# A minibinder against a bacterial NAD(P)H-dependent oxidoreductase

A proline in a surface loop marks this site on the target, a bacterial NAD(P)H-dependent oxidoreductase. Beside it runs a helix bearing both valines and aspartates. A 66-residue minibinder meets this surface with its first and third helices.

Target sequence: MKILGISGSIKSQKTITAVDTVLQAIKNKDESIETELISLGDYDIAYSDGRDYRDYEGDTNTVISKVMEADAFIIGTPVYQSSIPGVLKNLFDLLPKDAFIDKVVGIVTTAGSDKHFLMVESQLKPILNYMKAIIVPKYVFINEAFFLNDKIVSDDIEFRVKQLADDTVDVTEVVQELKKKREEEFDF

Starting binder: NEYARIFLEVARSRRDAALERLGDPRDRQGLQDAFDEIREALGDPIDFDAFYDAMDRFDRIAAKAQ

Predicted complex (target, then binder):
Amino acid sequence: MKILGISGSIKSQKTITAVDTVLQAIKNKDESIETELISLGDYDIAYSDGRDYRDYEGDTNTVISKVMEADAFIIGTPVYQSSIPGVLKNLFDLLPKDAFIDKVVGIVTTAGSDKHFLMVESQLKPILNYMKAIIVPKYVFINEAFFLNDKIVSDDIEFRVKQLADDTVDVTEVVQELKKKREEEFDF
Amino acid sequence: NEYARIFLEVARSRRDAALERLGDPRDRQGLQDAFDEIREALGDPIDFDAFYDAMDRFDRIAAKAQ
């Protein structure tokens, strides 16, 4: 099982910390799980121009390949202009429409205000559902006030992060079992 | 349907594991009641509000099993 953490902005240390915290909770649950964290700001990603995802080169191809190879994801995003960052939307535009079929997505968001918490339900989840993702239903929202020295300082948020990690792993295990069962049925 | 099957399997596995460690009869009954509420919420169509509420109750009881 491979779980890819994606920090979905150019430069948000709080979002990176949030994703990393979930990935560490995943490793604490099962050390055998392969985890990787990428920050979209660390890559020179092309704007989507509608071509086939396999035709991109360089960092764009590298990021696309990491997404296509993962079994599950922790997608972290700040709230920018009441929505997801443009770089995260562009990543989705680079991928095929079925990029997340048989794949699990857990979501963590950061913002300075609770007024933007519906962005997940009205914007991010509809994109992921269109792309066939199995979305962990409960996401974690972390108000920026709960970071001290780039660390999360809330027991309630840490509990919810552990729940997100547990849900992401357990759902992915079930999805992989069902996928294996389908494949065995076709081998007859 | 596939979403409901996946999440019901997760909930059932977690219930069975937690019942191995929970001793208090009220916690054991509360966990079973929360599981039954999850199953009902995962009907056709899925009642997502009921599902989220039942999962929260389930998870808080299951956490007592550590």
């Amino acid at each position: 099982m491979k779980i890819l953490g994606i920090s979905g902005s150019i430069k948000s240390q709080k979002t990176i910390t949030a994703v990393d915290t979930v990935l560490q909770a995943i490793k604490n649950k099962d050390e055998s799980i392969e985890t990787e964290l990428i920050s979209l700001g660390d890559y020179d990603i092309a704007y989507s121009d509608g071509r086939d995802y396999r035709d991109y080169e360089g960092d764009t191809n590298t990021v696309i390949s990491k997404v296509m190879e993962a079994d599950a994801f922790i997608i972290g995003t700040p709230v920018y202009q009441s929505s997801i960052p443009g770089v995260l939307k562009n990543l989705f535009d680079l991928l095929p429409k079925d990029a997340f079929i048989d794949k699990v997505v857990g979501i963590v968001t950061t913002a300075g205000s609770d007024k933007h918490f519906l962005m997940v339900e009205s914007q991010l989840k509809p994109i992921l559902n269109y792309m066939k993702a199995i979305i962990v239903p409960k996401y974690v929202f972390i108000n920026e006030a709960f970071f001290l020295n780039d660390k999360i300082v809330s027991d309630d948020i840490e509990f919810r992060v552990k729940q997100l990690a547990d849900d992401t792993v357990d759902v992915t295990e079930v999805v992989q079992e069902l996928k294996k069962k389908r494949e065995e049925e076709f081998d007859f | 349907n596939e979403y409901a099957r996946i999440f019901l399997e997760v909930a059932r596995s977690r219930r069975d594991a937690a019942l191995e460690r929970l001793g208090d009869p009220r916690d054991r009954q509360g966990l079973q009641d929360a599981f039954d509420e999850i199953r009902e919420a995962l009907g056709d169509p899925i009642d997502f509000d009921a599902f989220y509420d039942a999962m929260d109750r389930f998870d808080r009881i299951a956490a007592k099993a550590q």

All structures and binding outcomes here are computed from models of the complex, and none is measured. Each design is made from the incumbent, the best binder so far, and compared with it.

## Arg14Asn and Asp56Tyr

Binder Arg14, in helix 1, forms salt bridges with target Asp167 and Asp170 and a hydrogen bond to the Asp166 backbone. Asp56, in helix 3, pairs with target Lys138. The binder bearing Arg14Asn and Asp56Tyr is predicted to engage the target far less tightly than the incumbent does. No reliable complex emerges. Lost charge pairing is a likely cause, though neither change is tested alone.

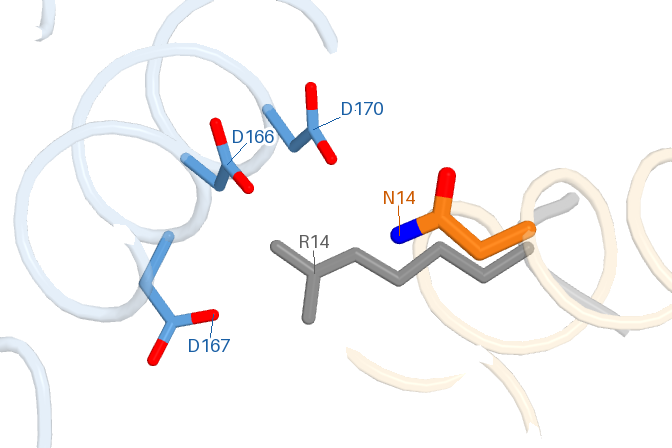
Arg14Asn is overlaid on the incumbent's pose, with the old side chain gray, the new one orange, and target Asp166, Asp167 and Asp170 blue. Only one of the repeated predictions is pictured each time, with dashes for its possible hydrogen bonds; only those that persist from model to model count as bonds in the text.

## Ile6Ala and Glu9Arg

In helix 1, Ile6 rests against target Ile134, Val174 and Val175, while Glu9 also touches Val174. With Ile6Ala and Glu9Arg, predicted binding worsens. The binder's placement is uncertain, but alanine may leave the hydrophobic patch poorly covered, and the arginine could also contribute.

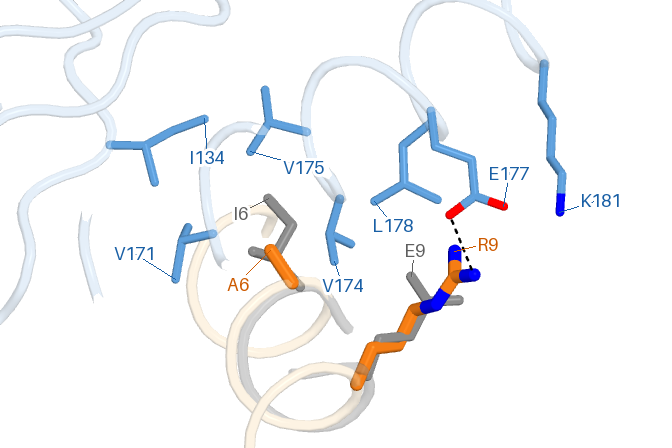
Ile6Ala and Glu9Arg appear with target residues including Ile134, Val174 and Val175.

## Asp59Ser

Asp59, in helix 3, hydrogen-bonds to target Gln163 and lies near the like charge of target Asp167. In short, the prediction for Asp59Ser is far worse. The model cannot place this design with confidence. The Gln163 bond may matter in this particular interface, with serine too short to keep it.

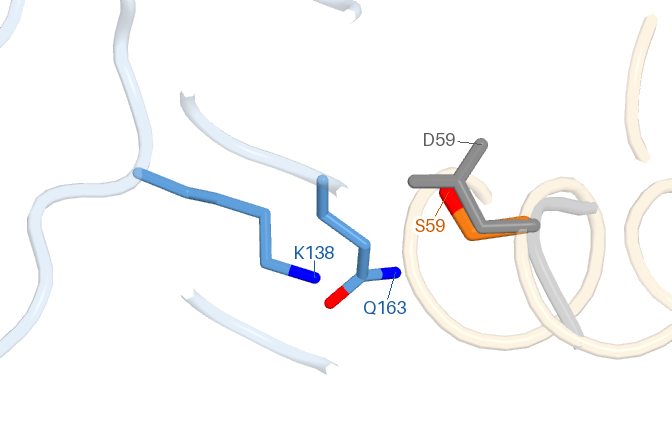
Asp59Ser is overlaid on the incumbent's pose beside target Lys138 and Gln163.

## Glu2Arg and Asp56Glu

Glu2, early in helix 1, pairs with target Arg182 but sits near target Asp102. Binder Asp56 pairs with target Lys138. In this binder, Glu2Arg with Asp56Glu sharply reduces modelled binding. There is no dependable structure to inspect. Charge reversal near Arg182 could be responsible, as could a longer acid fitting poorly against Lys138.

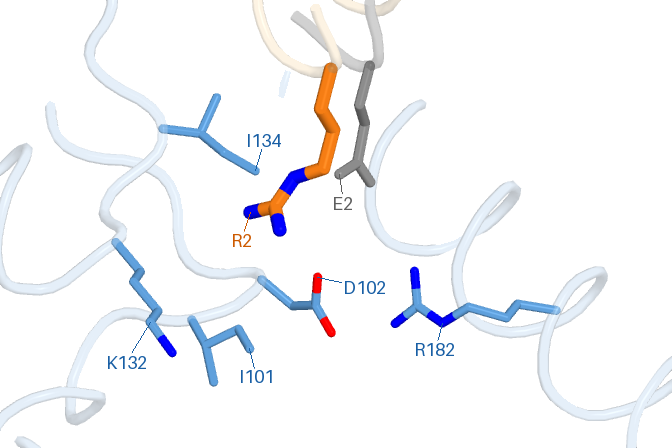
Glu2Arg appears with target residues including Asp102, Lys132 and Arg182.

## Glu9Ile

Binder Glu9 lays a charged side chain against target Val174. Against the incumbent, still the starting binder, Glu9Ile wins on predicted affinity by a wide margin and is carried forward. Ile9 touches both Val174 and Leu178 of the target, and binder Tyr3 gains a hydrogen bond to the backbone of target Ile135. A branched hydrocarbon probably suits this nonpolar stretch better than a carboxylate, which is costly to take out of water.

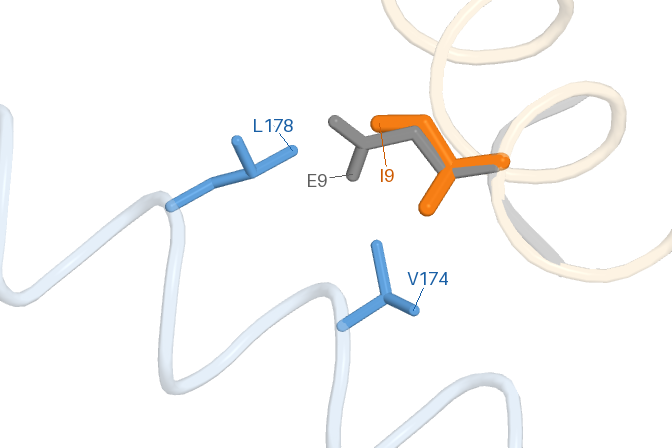
Glu9Ile is shown with target Val174 and Leu178.

## Phe51Asp and Ala63Gly

In helix 3, Phe51 lies against target Pro137, and Ala63 grazes target Phe159. The computed affinity for Phe51Asp with Ala63Gly marks a steep decline from the incumbent. No trustworthy arrangement is found. Aspartate offers the proline no aromatic face, and glycine tends to loosen helices, so either could be at fault.

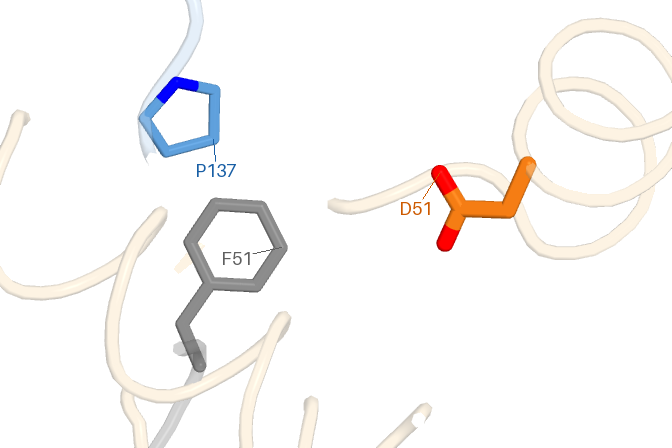
Phe51Asp is overlaid on the incumbent's pose beside target Pro137.

## Met55Trp

Met55, in helix 3, also leans on target Pro137. The binder bearing Met55Trp is expected to engage the target more tightly than the incumbent, and replaces it. Trp55 keeps the proline contact and both touches and hydrogen-bonds to target Asp167. Binder Phe7 and Ala63 also settle against target Ile134 and Phe159, respectively. The indole seems suited to this boundary, offering a flat face to proline and an NH to aspartate.

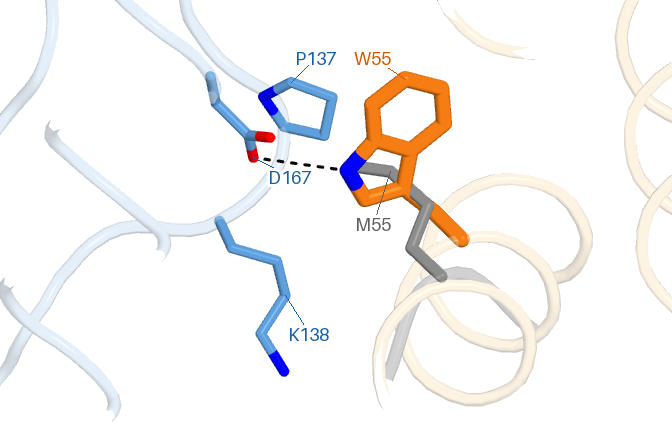
Met55Trp is shown with target Pro137, Lys138 and Asp167.

## Phe7Trp

Phe7, in helix 1, sits among target Ile134, Pro137 and Val171. With Phe7Trp, predicted binding worsens greatly. The new ring trades Ile134 for target Val136, and binder Trp55 loses its packing against target Asp167. Binder Tyr3 and Asp59 gain contacts, but the extra bulk may disturb the overall fit.

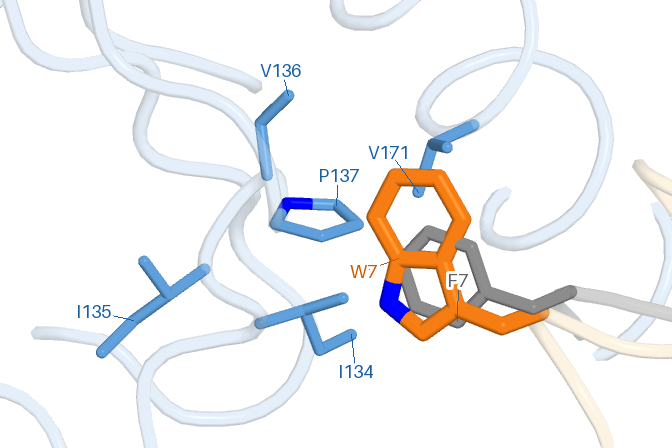
Phe7Trp appears with target residues including Ile134, Val136, Pro137 and Val171.

## Arg39Glu

Arg39, in helix 2, makes no lasting contact with the target. In a word, the prediction for Arg39Glu is neutral, and the incumbent stays. Glutamate makes no lasting contact either, which probably explains why the charge reversal is tolerated.

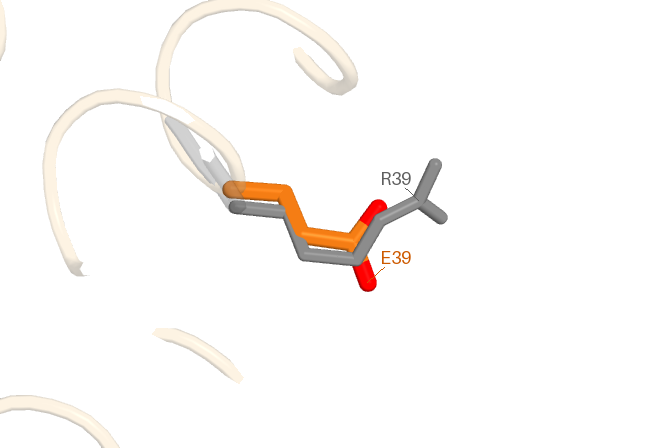
Arg39Glu is shown with no target residue near enough to draw.

## Trp55Gln

Binder Trp55 spans target Pro137 and Asp167, hydrogen-bonding to the latter. In this binder, Trp55Gln reduces predicted binding. Glutamine keeps the hydrogen bond but loses the packing. Binder Tyr3 gains contacts, while Phe7, Arg14 and Ala63 shed some. The bond alone apparently cannot replace the ring.

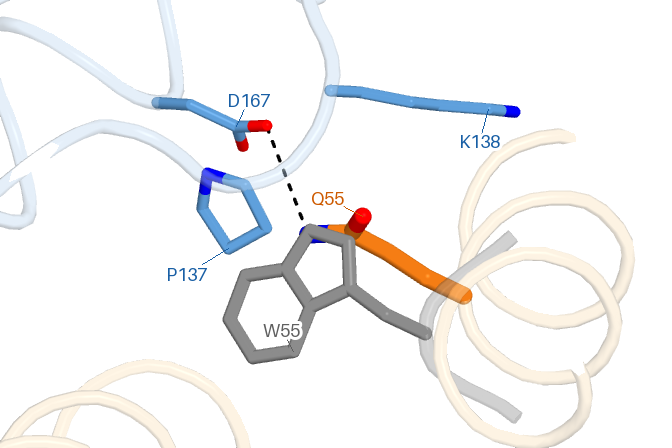
Trp55Gln is shown with target Pro137, Lys138 and Asp167.

## Trp55Ile

The same tryptophan, lying across target Pro137 and Asp167, now becomes isoleucine. Against the incumbent, Trp55Ile loses heavily on computed affinity. Ile55 only brushes target Lys138, and binder Phe7 leaves its hydrophobic partners, although Tyr3 gains packing along the target loop. Isoleucine supplies neither the proline contact nor the hydrogen bond, which may be why it costs more than glutamine.

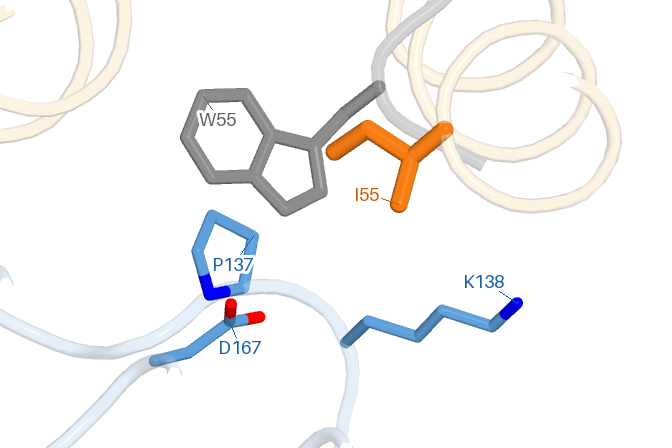
Trp55Ile is shown with target Pro137, Lys138 and Asp167.

## Glu2Tyr and Phe7Met

In the incumbent, Glu2 lies near target Asp102 without its earlier salt bridge, and Phe7 touches target Ile134, Pro137 and Val171. The predicted affinity for Glu2Tyr with Phe7Met marks a large improvement, and both changes are kept.

Tyr2 hydrogen-bonds to target Asp102 and Arg182 and rests on Leu178. Met7 retains target Pro137 and Val171, while binder Tyr3 takes up Ile134. Relief of charge repulsion and a more flexible side chain at position 7 may both help, but their shares cannot be separated.

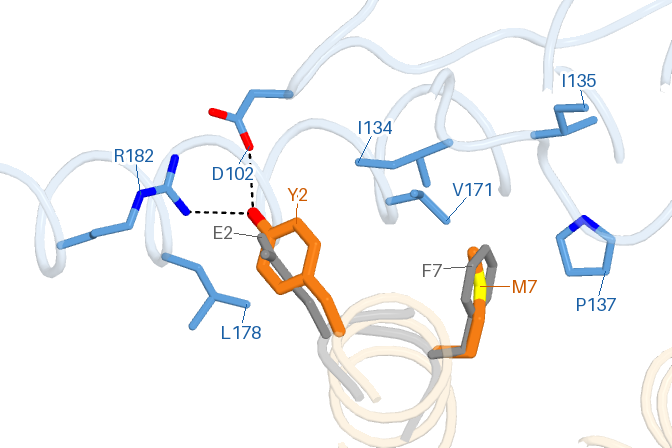
Glu2Tyr and Phe7Met appear with target residues including Asp102, Pro137, Val171, Leu178 and Arg182.

## Ile6Phe and Asp59Leu

Binder Ile6 covers target Ile134, Val174 and Val175. Binder Asp59 remains near target Asp167 but no longer bonds to Gln163. The binder bearing Ile6Phe and Asp59Leu is predicted to hold the target far less tightly than the incumbent does.

Phe6 adds target Leu178 to its contacts, and Leu59 meets target Gln163. However, binder Tyr2 loses target Asp102 and Leu178, and binder Arg14 loses packing against target Asp170. The larger ring may displace Tyr2, though the leucine cannot be ruled out.

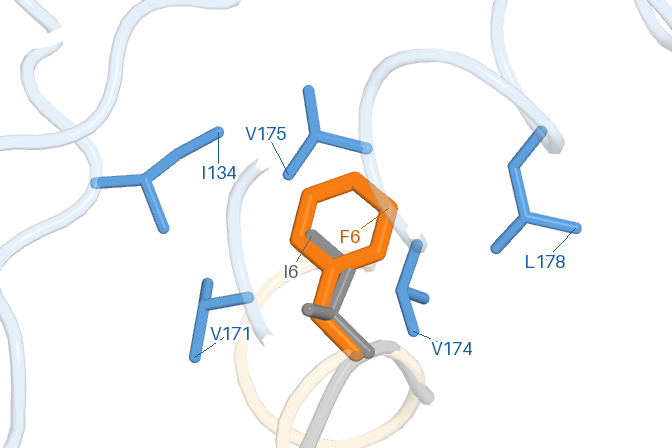
Ile6Phe appears with target residues including Ile134, Val174, Val175 and Leu178.

## Tyr52Gln and Asp59Ser

Tyr52, in helix 3, touches target Pro137 and hydrogen-bonds to target Lys125. Binder Asp59 still sits near target Asp167. With Tyr52Gln and Asp59Ser, predicted binding improves, and this design becomes the incumbent.

Gln52 hydrogen-bonds to the Pro137 backbone, and Ser59 just grazes target Gln163. Binder Tyr2 loses its bond to target Arg182, and binder Arg5 leaves target Leu178. Asp59Ser alone fares badly in the starting binder, but here it removes a like charge with no Gln163 bond left to lose. That difference, the new backbone bond, or both may explain the gain.

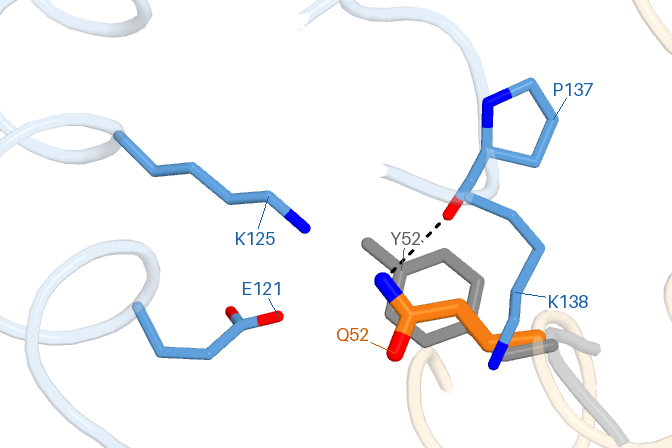
Tyr52Gln is shown with target Glu121, Lys125, Pro137 and Lys138.

## Tyr3Phe and Val10Asn

In helix 1, Tyr3 touches target Ile134 and hydrogen-bonds to the Ile135 backbone, while Val10 nestles among target Asp170, Val171 and Val174. Put briefly, the prediction for Tyr3Phe with Val10Asn is much worse. The complex is too uncertain to read. Removing the tyrosine hydroxyl and pressing an amide against valines are both plausible costs.

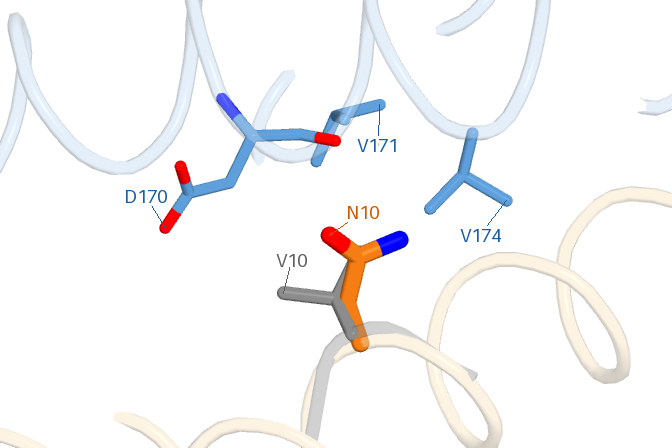
Val10Asn is overlaid on the incumbent's pose beside target Asp170, Val171 and Val174.

## Arg60His

Arg60, in helix 3, rests on target Phe159 near the like charge of target Arg160. In this binder, Arg60His leaves modelled binding about the same and is not kept. Histidine preserves the Phe159 contact, and binder Arg5 regains target Leu178. The like-charge pairing disappears, so it probably costs little.

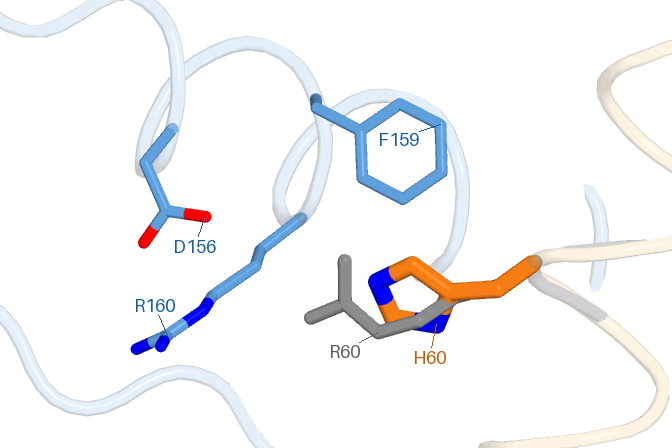
Arg60His is shown with target Asp156, Phe159 and Arg160.

## Ile6Glu

Binder Ile6 still covers target Ile134, Val174 and Val175. Against the incumbent, Ile6Glu loses badly on predicted affinity. No credible binding geometry results, most likely because this hydrophobic patch offers a carboxylate nothing in exchange for its water.

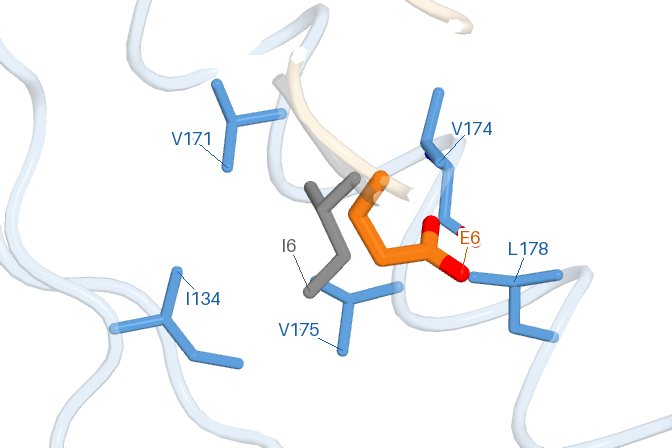
Ile6Glu is overlaid on the incumbent's pose among target residues including Ile134, Val174 and Val175.

## The best design and what the target favors

The best design carries Glu2Tyr, Phe7Met, Glu9Ile, Tyr52Gln, Met55Trp and Asp59Ser. It is predicted to bind far better than the starting binder, through a confidently modelled interface.

Its sequence: NYYARIMLIVARSRRDAALERLGDPRDRQGLQDAFDEIREALGDPIDFDAFQDAWDRFSRIAAKAQ

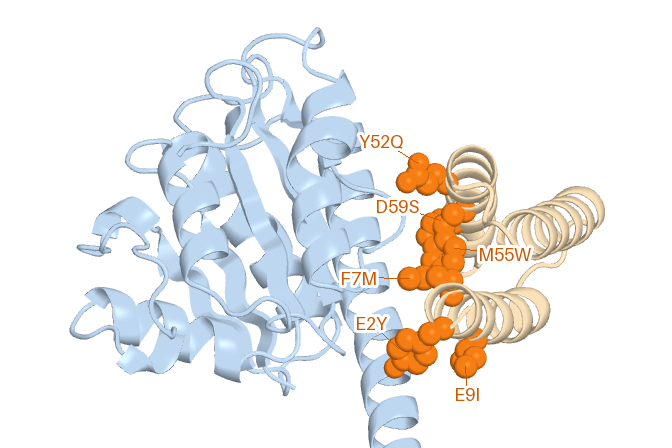
The whole complex shows the target in pale blue and the binder in pale orange, with side chains that differ from the start as orange spheres.

On binder helix 1, the predictions favor medium-sized nonpolar side chains at positions 6, 7, 9 and 10, covering target Ile134, Pro137, Val171, Val174, Val175 and Leu178. Polar contacts flank this strip. Tyr2 and Tyr3 bond to target Asp102 and the Ile135 backbone, and Arg14 pairs with target Asp167 and Asp170. Support for positions 2, 3, 10 and 14, and for methionine at 7, comes only from paired changes.

On helix 3, the clearest predicted preference is tryptophan at 55, which joins target Pro137 to Asp167. Paired changes also favor an aromatic ring at 51 and glutamine at 52 around that proline, and aspartate at 56 beside target Lys138. The choice at 59 appears to depend on the surrounding interface, while 39 and 60 tolerate the changes tried.

The predictions argue against negative charge at binder positions 6 and 9, tryptophan at 7, and smaller side chains at 55. Less directly, they also warn against shrinking or enlarging Ile6.